# An antibody Fv against a FlgD Ig-like domain

## The starting design and its pose

The starting design is an antibody Fv set against a FlgD Ig-like domain-containing protein from Candidatus Uhrbacteria bacterium. Nothing here is measured in a lab: both the structures and the effects of substitutions are computed. Numbering is sequential along each chain.

Target: MAQLNFFHICGDAFLTEGSRALNVIGIFDQVHAQKFPALIPSFATVAHVTAMEGVHKLKLIIKHEGNSVAEIASEFTGSNHQWISHYAGMSFPVAGEYLFEIRVDDELIGTKRLEIKQV

Starting design: VH: EVQLVESGGGLVQPGGSLRLSCAASGFTFDDYEMHWVRQAPGKGLEWVASIDPEYGSTSYADSVKGRFTISADTSKNTAYLQMNSLRAEDTAVYYCARAGEYVRMSGLGKFPTNLAYWGQGTLVTVSS VL: DIQMTQSPSSLSASVGDRVTITCRASQSIYSFLAWYQQKPGKAPKLLIYSASNLQSGVPSRFSGSRSGTDFTLTISSLQPEDFATYYCQQLYDLPATFGQGTKVEIK

Here is the predicted structure of the unmutated complex.
Amino acid sequence: MAQLNFFHICGDAFLTEGSRALNVIGIFDQVHAQKFPALIPSFATVAHVTAMEGVHKLKLIIKHEGNSVAEIASEFTGSNHQWISHYAGMSFPVAGEYLFEIRVDDELIGTKRLEIKQV
Amino acid sequence: EVQLVESGGGLVQPGGSLRLSCAASGFTFDDYEMHWVRQAPGKGLEWVASIDPEYGSTSYADSVKGRFTISADTSKNTAYLQMNSLRAEDTAVYYCARAGEYVRMSGLGKFPTNLAYWGQGTLVTVSS
Amino acid sequence: DIQMTQSPSSLSASVGDRVTITCRASQSIYSFLAWYQQKPGKAPKLLIYSASNLQSGVPSRFSGSRSGTDFTLTISSLQPEDFATYYCQQLYDLPATFGQGTKVEIK
Repeated sequence: MAQLNFFHICGDAFLTEGSRALNVIGIFDQVHAQKFPALIPSFATVAHVTAMEGVHKLKLIIKHEGNSVAEIASEFTGSNHQWISHYAGMSFPVAGEYLFEIRVDDELIGTKRLEIKQV
Repeated sequence: EVQLVESGGGLVQPGGSLRLSCAASGFTFDDYEMHWVRQAPGKGLEWVASIDPEYGSTSYADSVKGRFTISADTSKNTAYLQMNSLRAEDTAVYYCARAGEYVRMSGLGKFPTNLAYWGQGTLVTVSS
Repeated sequence: DIQMTQSPSSLSASVGDRVTITCRASQSIYSFLAWYQQKPGKAPKLLIYSASNLQSGVPSRFSGSRSGTDFTLTISSLQPEDFATYYCQQLYDLPATFGQGTKVEIK
């Protein structure tokens, strides 16, 4: 069974050249927007997943009130994976709570909340 | 195991037509865009076209717009590249490719972040 | 269209050398860049995606980095099997353009 060791929404994430150390910059769980749809110019998600050795499907689904707003589909081979995803120009249609769900081989293994507030 | 197998290449005269096929297996065909990338002899890679099989959305490089048509038959797990009005500069090895990761926003296409899987290529020669 | 300017066009290096190859995008593409290796007569092989993510099964001597619109592929210790041509590709906007390639020759 796959496990989620950590999961963050952040401004940026990357691996250090050579050492491959993970860098996670500007972790956040709220965004303030004046107009909707709210455009976020760029951000990232990072997740550390462990699983049984094998080929695995990864999916991150962003939901609002149960409806999918976006998804990222990926794959990895092995038992240990640091998953960095980048987003550019992403639009959030309304204020409120958005749920970022991570699934491995179609099973939900964790979630993270992002709140978008109108100001 | 993801496999992509191109076929349909060959020798054709300028102004002629040719249809390439990319038979896919080992994955859910509708979940991924299919891409065509070509490489002229001794030259670099050039992106040609893409299709989202789920929605039928297509995109083309300017060099082939109006002459090439990409399509997909989800019942056969196969993508196609119909090439019309062929020119000498279309001579190349044609690869089909699939992303390993994509991003999709609601109501929009599946934007790949890479092309992880490639076929072996099929040679198209356009010559008098 | 987004142009990808790759340098150098070719290089020669010895086994064990550190090799760097750069691509510059003509506009911001954020981190939407992939690196490929291609050996003669073969299809390209994905090495790096999203600027710095190592594809499964690729040796850890390969790494990618980004500084603004400049992207770098690094081979920390060149091996004989690394003789190949390397391409970058932007995947921010269509057409998903490639750099012109860098041929790496051993010795």

Heavy-chain CDR-H3 runs along a target strand, making backbone hydrogen bonds to V69, E71 and A73. Heavy-chain R104 and R98 form salt bridges with target E71 and E75, respectively. Light-chain CDR-L1 covers target H86 to A88, while CDR-L2 hydrogen-bonds to the backbone of T77 and I84. Each mutant is made from, and compared with, the best design so far, called the parent.

## CDR-H3 and the CDR-L2 region

The first mutant has heavy-chain M to Y at position 105 and S to P at position 106, with light-chain S to T at position 52. M105 packs against target M90, S106 contacts and backbone-bonds to target V69, and S52 grazes target F14 and L15. Given these substitutions, the binder is predicted to bind better, and this mutant becomes the parent.

Y105 spans target A70 and M90, P106 rests on S68, and T52 meets F14 and hydrogen-bonds to the L15 backbone. Light-chain Y92 also reaches target A88, though heavy-chain Y102 loses its hydrogen bond to target E71. Added nonpolar contact may explain the gain, but no single substitution can be credited.

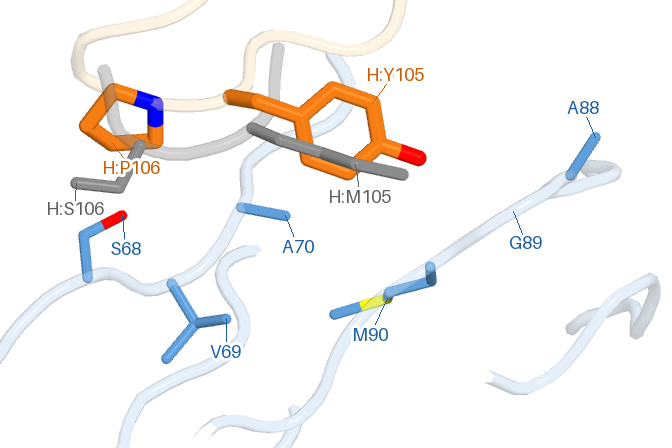
Heavy-chain M to Y at position 105 and S to P at position 106 near target S68, V69, A70 and M90, with old side chains gray, new ones orange and target residues blue. The close-ups each come from a single predicted structure, whose polar contacts are dashed; the description keeps to bonds found in a majority of the models.

Light-chain N53 hydrogen-bonds to the backbone of target I84. The substitution N to S at position 53 sharply reduces predicted affinity. Serine only brushes I84, and heavy-chain E101 loses its hydrogen bond to target S74. The shorter side chain probably cannot bridge the gap.

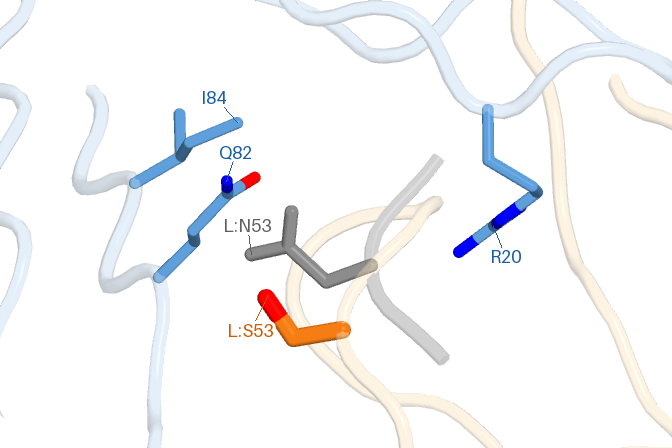
Light-chain N to S at position 53, near target R20, Q82 and I84.

Next come heavy-chain V to M at position 103, R to M at position 104 and P to E at position 106. The old residues contact target I72, E71 and S68, respectively. This is predicted to be a much worse binder, with no reliable pose. Removing the salt bridge to E71 is a plausible cause, though the three effects cannot be separated.

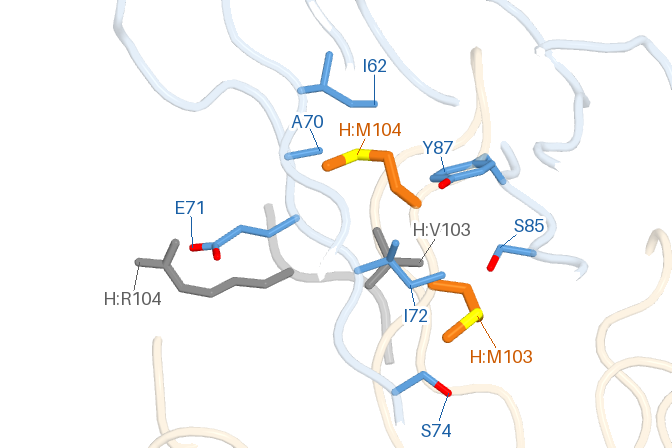
Heavy-chain V to M at position 103 and R to M at position 104, overlaid on the parent's pose near target E71 and I72.

Light-chain framework residue Y49 only skims target S74 and H81. Introduced here, Y to M at position 49 is a large predicted setback. Methionine makes no lasting target contact, and heavy-chain E101 and Y117 and light-chain Y92 each lose an interaction. The ring may therefore support surrounding residues that do the binding.

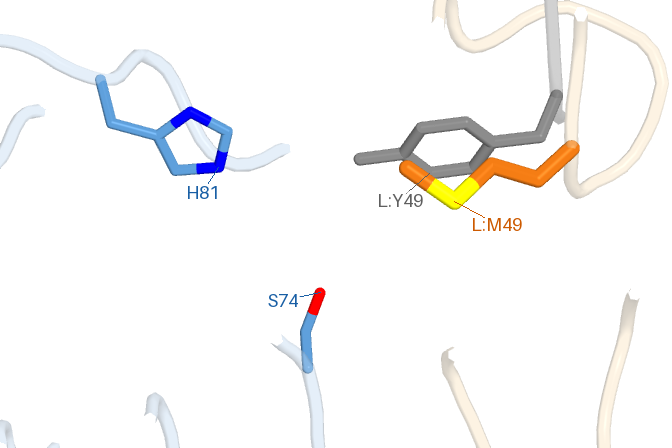
Light-chain Y to M at position 49, near target S74 and H81.

## The aromatic residues around target A88 and M90

Heavy-chain Y to V at position 105 is combined with light-chain S to H at position 56 and Y to F at position 92. Y105 covers target A70 and M90, S56 hydrogen-bonds to the target's T77 backbone, and Y92 touches target A88. Modelling suggests that the combination greatly hinders recognition.

The pose shifts: V105 meets target F28, F92 meets P41, and H56 finds no stable partner. Losing a broad ring and a polar anchor together may unseat the Fv.

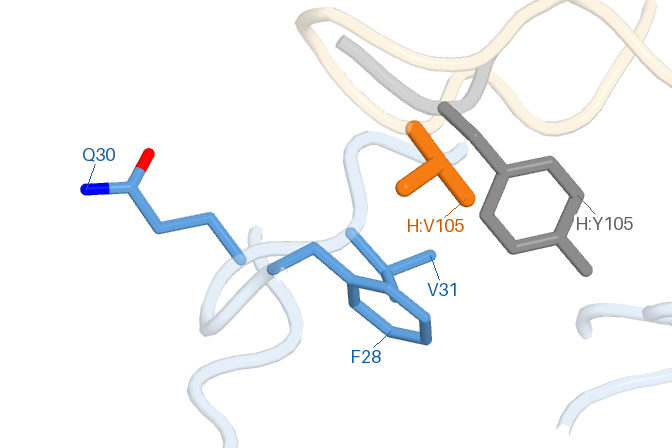
Heavy-chain Y to V at position 105 near target F28, Q30 and V31, with the parent overlaid on the mutant's pose.

Light-chain Y92, lying against target A88, is now changed alone. With Y to W at position 92, the binder is predicted to bind worse. Tryptophan keeps that contact, but light-chain Y30 loses target S42 and light-chain F32 loses target H86 and Y87. The larger ring seems to crowd its neighbours.

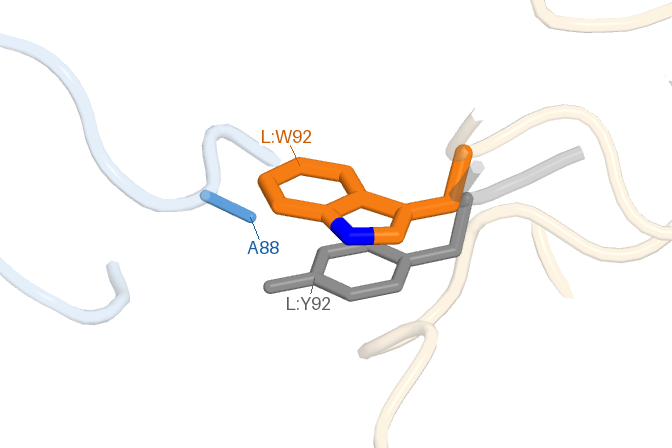
Light-chain Y to W at position 92, beside target A88.

Light-chain F32 itself lies across target H86, Y87 and A88. The substitution F to W at position 32 reduces predicted affinity. Only the A88 contact survives, suggesting that the smaller ring fits this surface more closely.

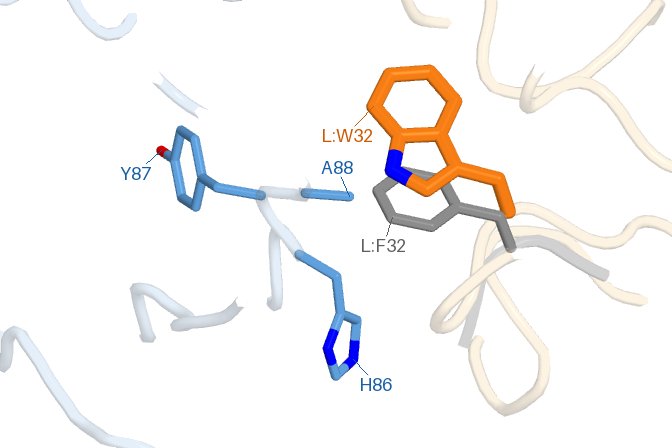
Light-chain F to W at position 32, near target H86, Y87 and A88.

Another mutant joins heavy-chain Y to F at position 105 and P to G at position 106 with light-chain S to T at position 31. The old residues touch target A70 and M90, S68, and H86, respectively. The result is expected to be a far worse binder, and its placement is uncertain. Glycine may loosen a loop that proline stiffens, but the lost hydroxyl or added methyl could also matter.

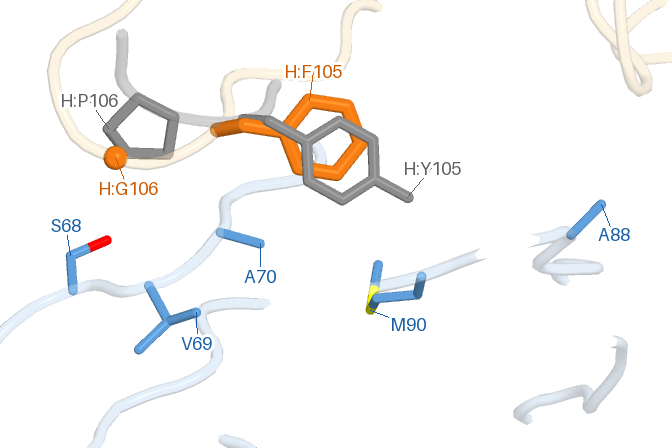
Heavy-chain Y to F at position 105 and P to G at position 106, near target S68, A70 and M90.

## The target strand from E71 to T77 and its surroundings

Heavy-chain R104 holds target E71 through packing, a backbone hydrogen bond and a salt bridge. On its own, R to I at position 104 is a severe predicted setback. No dependable pose emerges. Isoleucine, like the earlier methionine, cannot pair with a carboxylate, so the positive charge appears important.

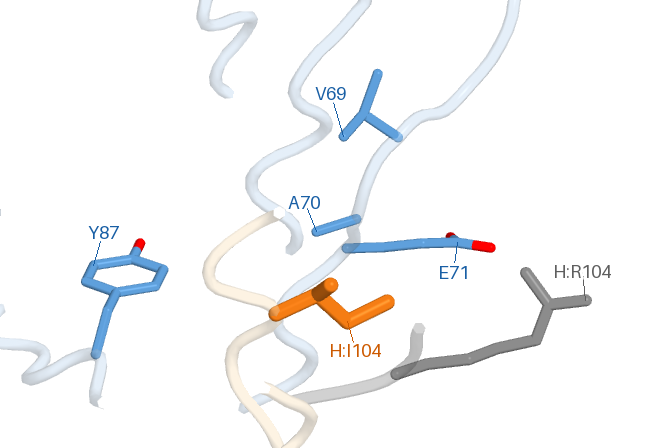
Heavy-chain R to I at position 104, overlaid on the parent's pose near target E71.

Heavy-chain G to L at position 100 and Y to F at position 117 accompany light-chain N to E at position 53. G100 grazes target A73 to E75, Y117 packs against and hydrogen-bonds to target E75, and N53 bonds to the target's I84 backbone. Modelling suggests that these strongly hinder recognition.

L100 remains marginal, F117 leaves E75, and E53 touches I84 without the hydrogen bond. Heavy-chain E101 loses its bonds to target S74 and W83. New contacts from heavy-chain L108 and K110 to the target's A88 to S91 stretch apparently cannot repay these polar losses.

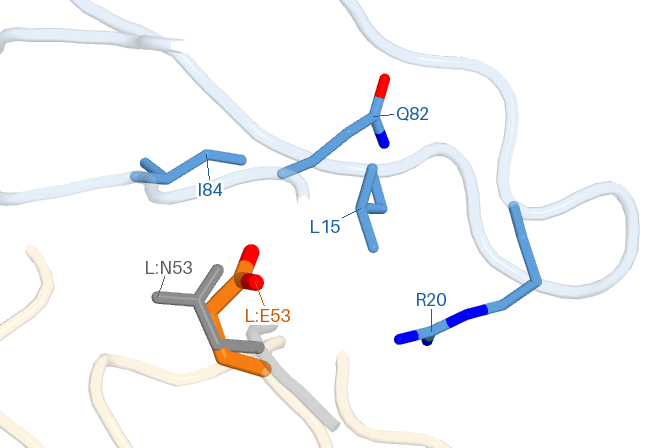
Light-chain N to E at position 53, near target L15, R20, Q82 and I84.

Heavy-chain Y102 rests on target A73 and pairs with its backbone. Given Y to K at position 102, the binder is expected to bind much worse. Its pose cannot be assigned with confidence. Lysine might seem to suit nearby target E71, but a flexible, charged chain probably covers A73 less well than a ring.

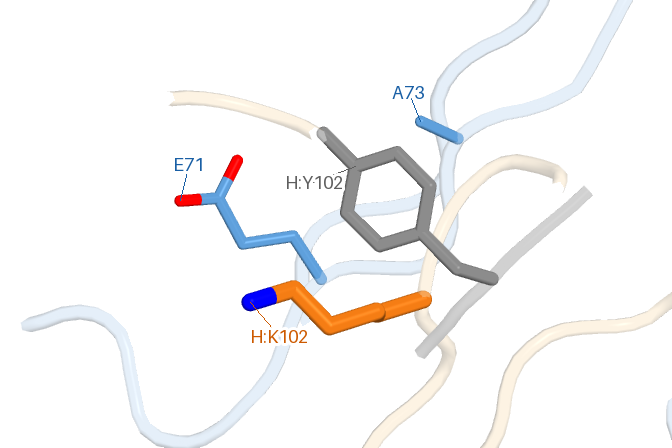
Heavy-chain Y to K at position 102, overlaid on the parent's pose near target E71 and A73.

The light chain next receives Y to F at position 30, L to K at position 54 and S to R at position 56. Y30 touches target S42 and A88, L54 touches target R20, and S56 bonds to the target's T77 backbone. These substitutions greatly reduce predicted affinity and leave the pose unresolved. Lysine could repel R20, although no substitution is isolated.

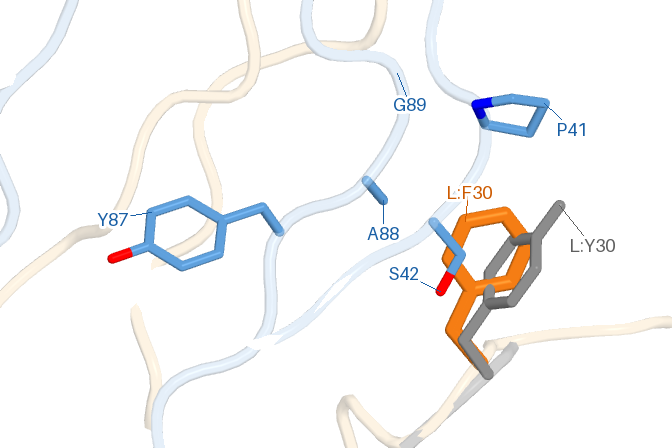
Light-chain Y to F at position 30, overlaid on the parent's pose near target S42 and A88.

## Within the CDR-H3 loop

Heavy-chain T113 has no persistent contact with the target. T to I at position 113 gives what is predicted to be a better binder, and it becomes the parent. Isoleucine also stays clear of the target, and light-chain Y92 loses target A88, so the contacts do not explain the gain.

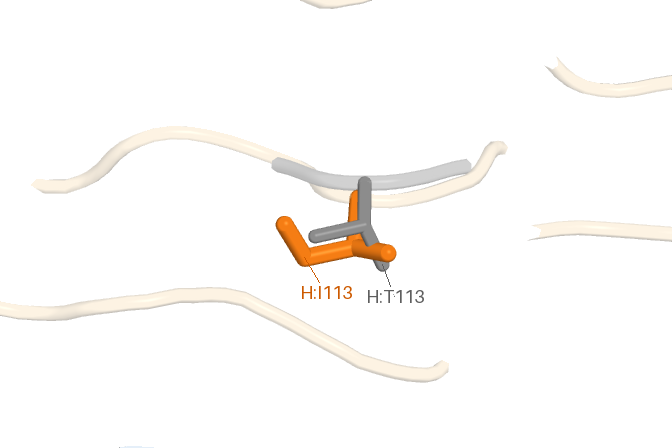
Heavy-chain T to I at position 113, with no target residue close enough to draw.

Heavy-chain E101 packs against target I72 and S74 and hydrogen-bonds to S74 and W83. Introducing E to Q at position 101 is a large predicted setback. Glutamine keeps both bonds and adds one to target S85, but loses I72, while light-chain T52 loses its bond to target L15. Other light-chain contacts appear, so the size of the drop is not well explained. The carboxylate may simply be the stronger hydrogen-bond acceptor.

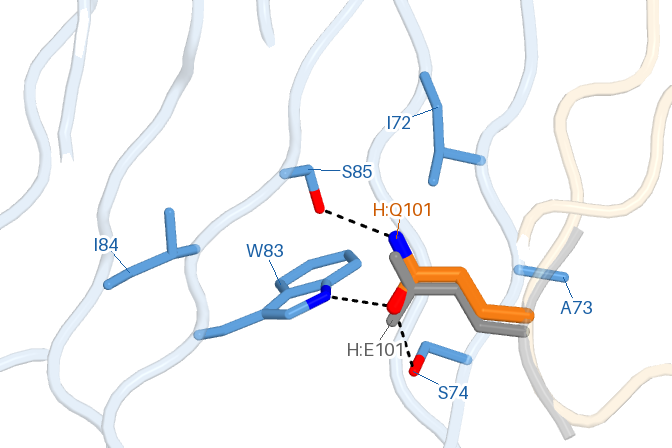
Heavy-chain E to Q at position 101, near target I72, S74, W83 and S85.

Heavy-chain Y102, still against target A73, is revisited. Modelling suggests that Y to W at position 102 enhances recognition, and this mutant becomes the parent. Tryptophan keeps the backbone pairing and covers both target A73 and E71, while heavy-chain P106 moves from target S68 to V69. Taken with the lysine result, this points to a preference for a broad aromatic face.

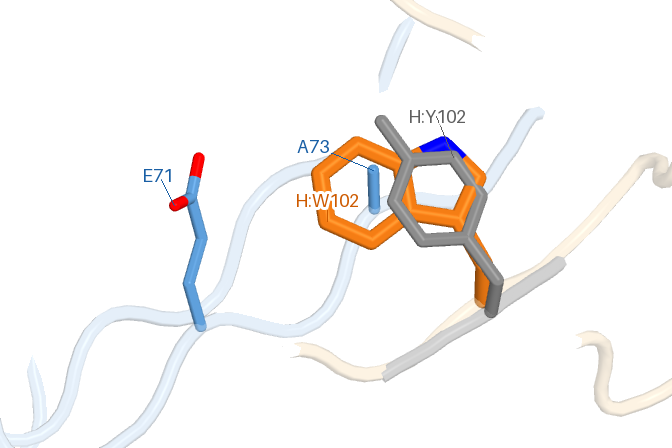
Heavy-chain Y to W at position 102, beside target E71 and A73.

Heavy-chain E to G at position 101 and Y to T at position 105 are combined with light-chain F to L at position 32. E101 engages target I72, S74 and W83, Y105 covers target A70 and M90, and F32 spans target H86 to A88. This mutant is predicted to bind far worse, and it has no trustworthy pose. Shrinking three contact residues probably removes too much of the interface.

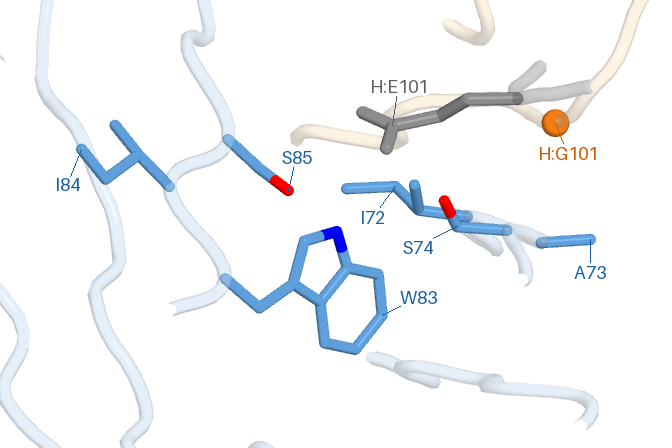
Heavy-chain E to G at position 101, overlaid on the parent's pose near target I72, S74 and W83.

## What the target wants from a binder

The best design carries heavy-chain W102, Y105, P106 and I113 with light-chain T52. It is predicted to bind far better than the starting design, with a confidently modelled interface.

Final design: VH: EVQLVESGGGLVQPGGSLRLSCAASGFTFDDYEMHWVRQAPGKGLEWVASIDPEYGSTSYADSVKGRFTISADTSKNTAYLQMNSLRAEDTAVYYCARAGEWVRYPGLGKFPINLAYWGQGTLVTVSS VL: DIQMTQSPSSLSASVGDRVTITCRASQSIYSFLAWYQQKPGKAPKLLIYSATNLQSGVPSRFSGSRSGTDFTLTISSLQPEDFATYYCQQLYDLPATFGQGTKVEIK

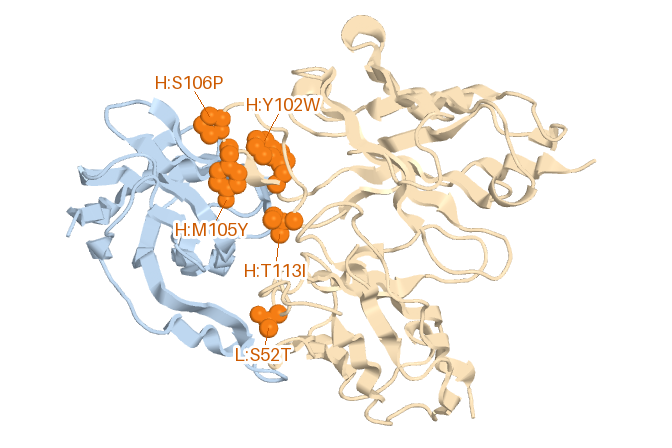
The final complex, with the target pale blue, the binder pale orange and side chains that differ from the start as orange spheres.

The predictions favor a CDR-H3 that pairs with the target backbone at E71 and A73. On the heavy chain, they favor glutamate at 101 for target S74 and W83, a large aromatic at 102 over A73, and arginine at 104 for E71. Heavy-chain R98 and Y117 supply polar partners for target E75, though neither is tested alone. Heavy-chain Y105 and P106 and light-chain T52 are supported only as a group, and heavy-chain I113 is favored for unclear reasons.

On the light chain, the predictions favor asparagine at 53 for the target's I84 backbone, tyrosine at 49 as likely support, and F32 and Y92 near target H86 to A88. They argue against enlarging those two rings to tryptophan, shortening light-chain N53, replacing the ring at heavy-chain 102 with lysine, or neutralizing heavy-chain E101 or R104.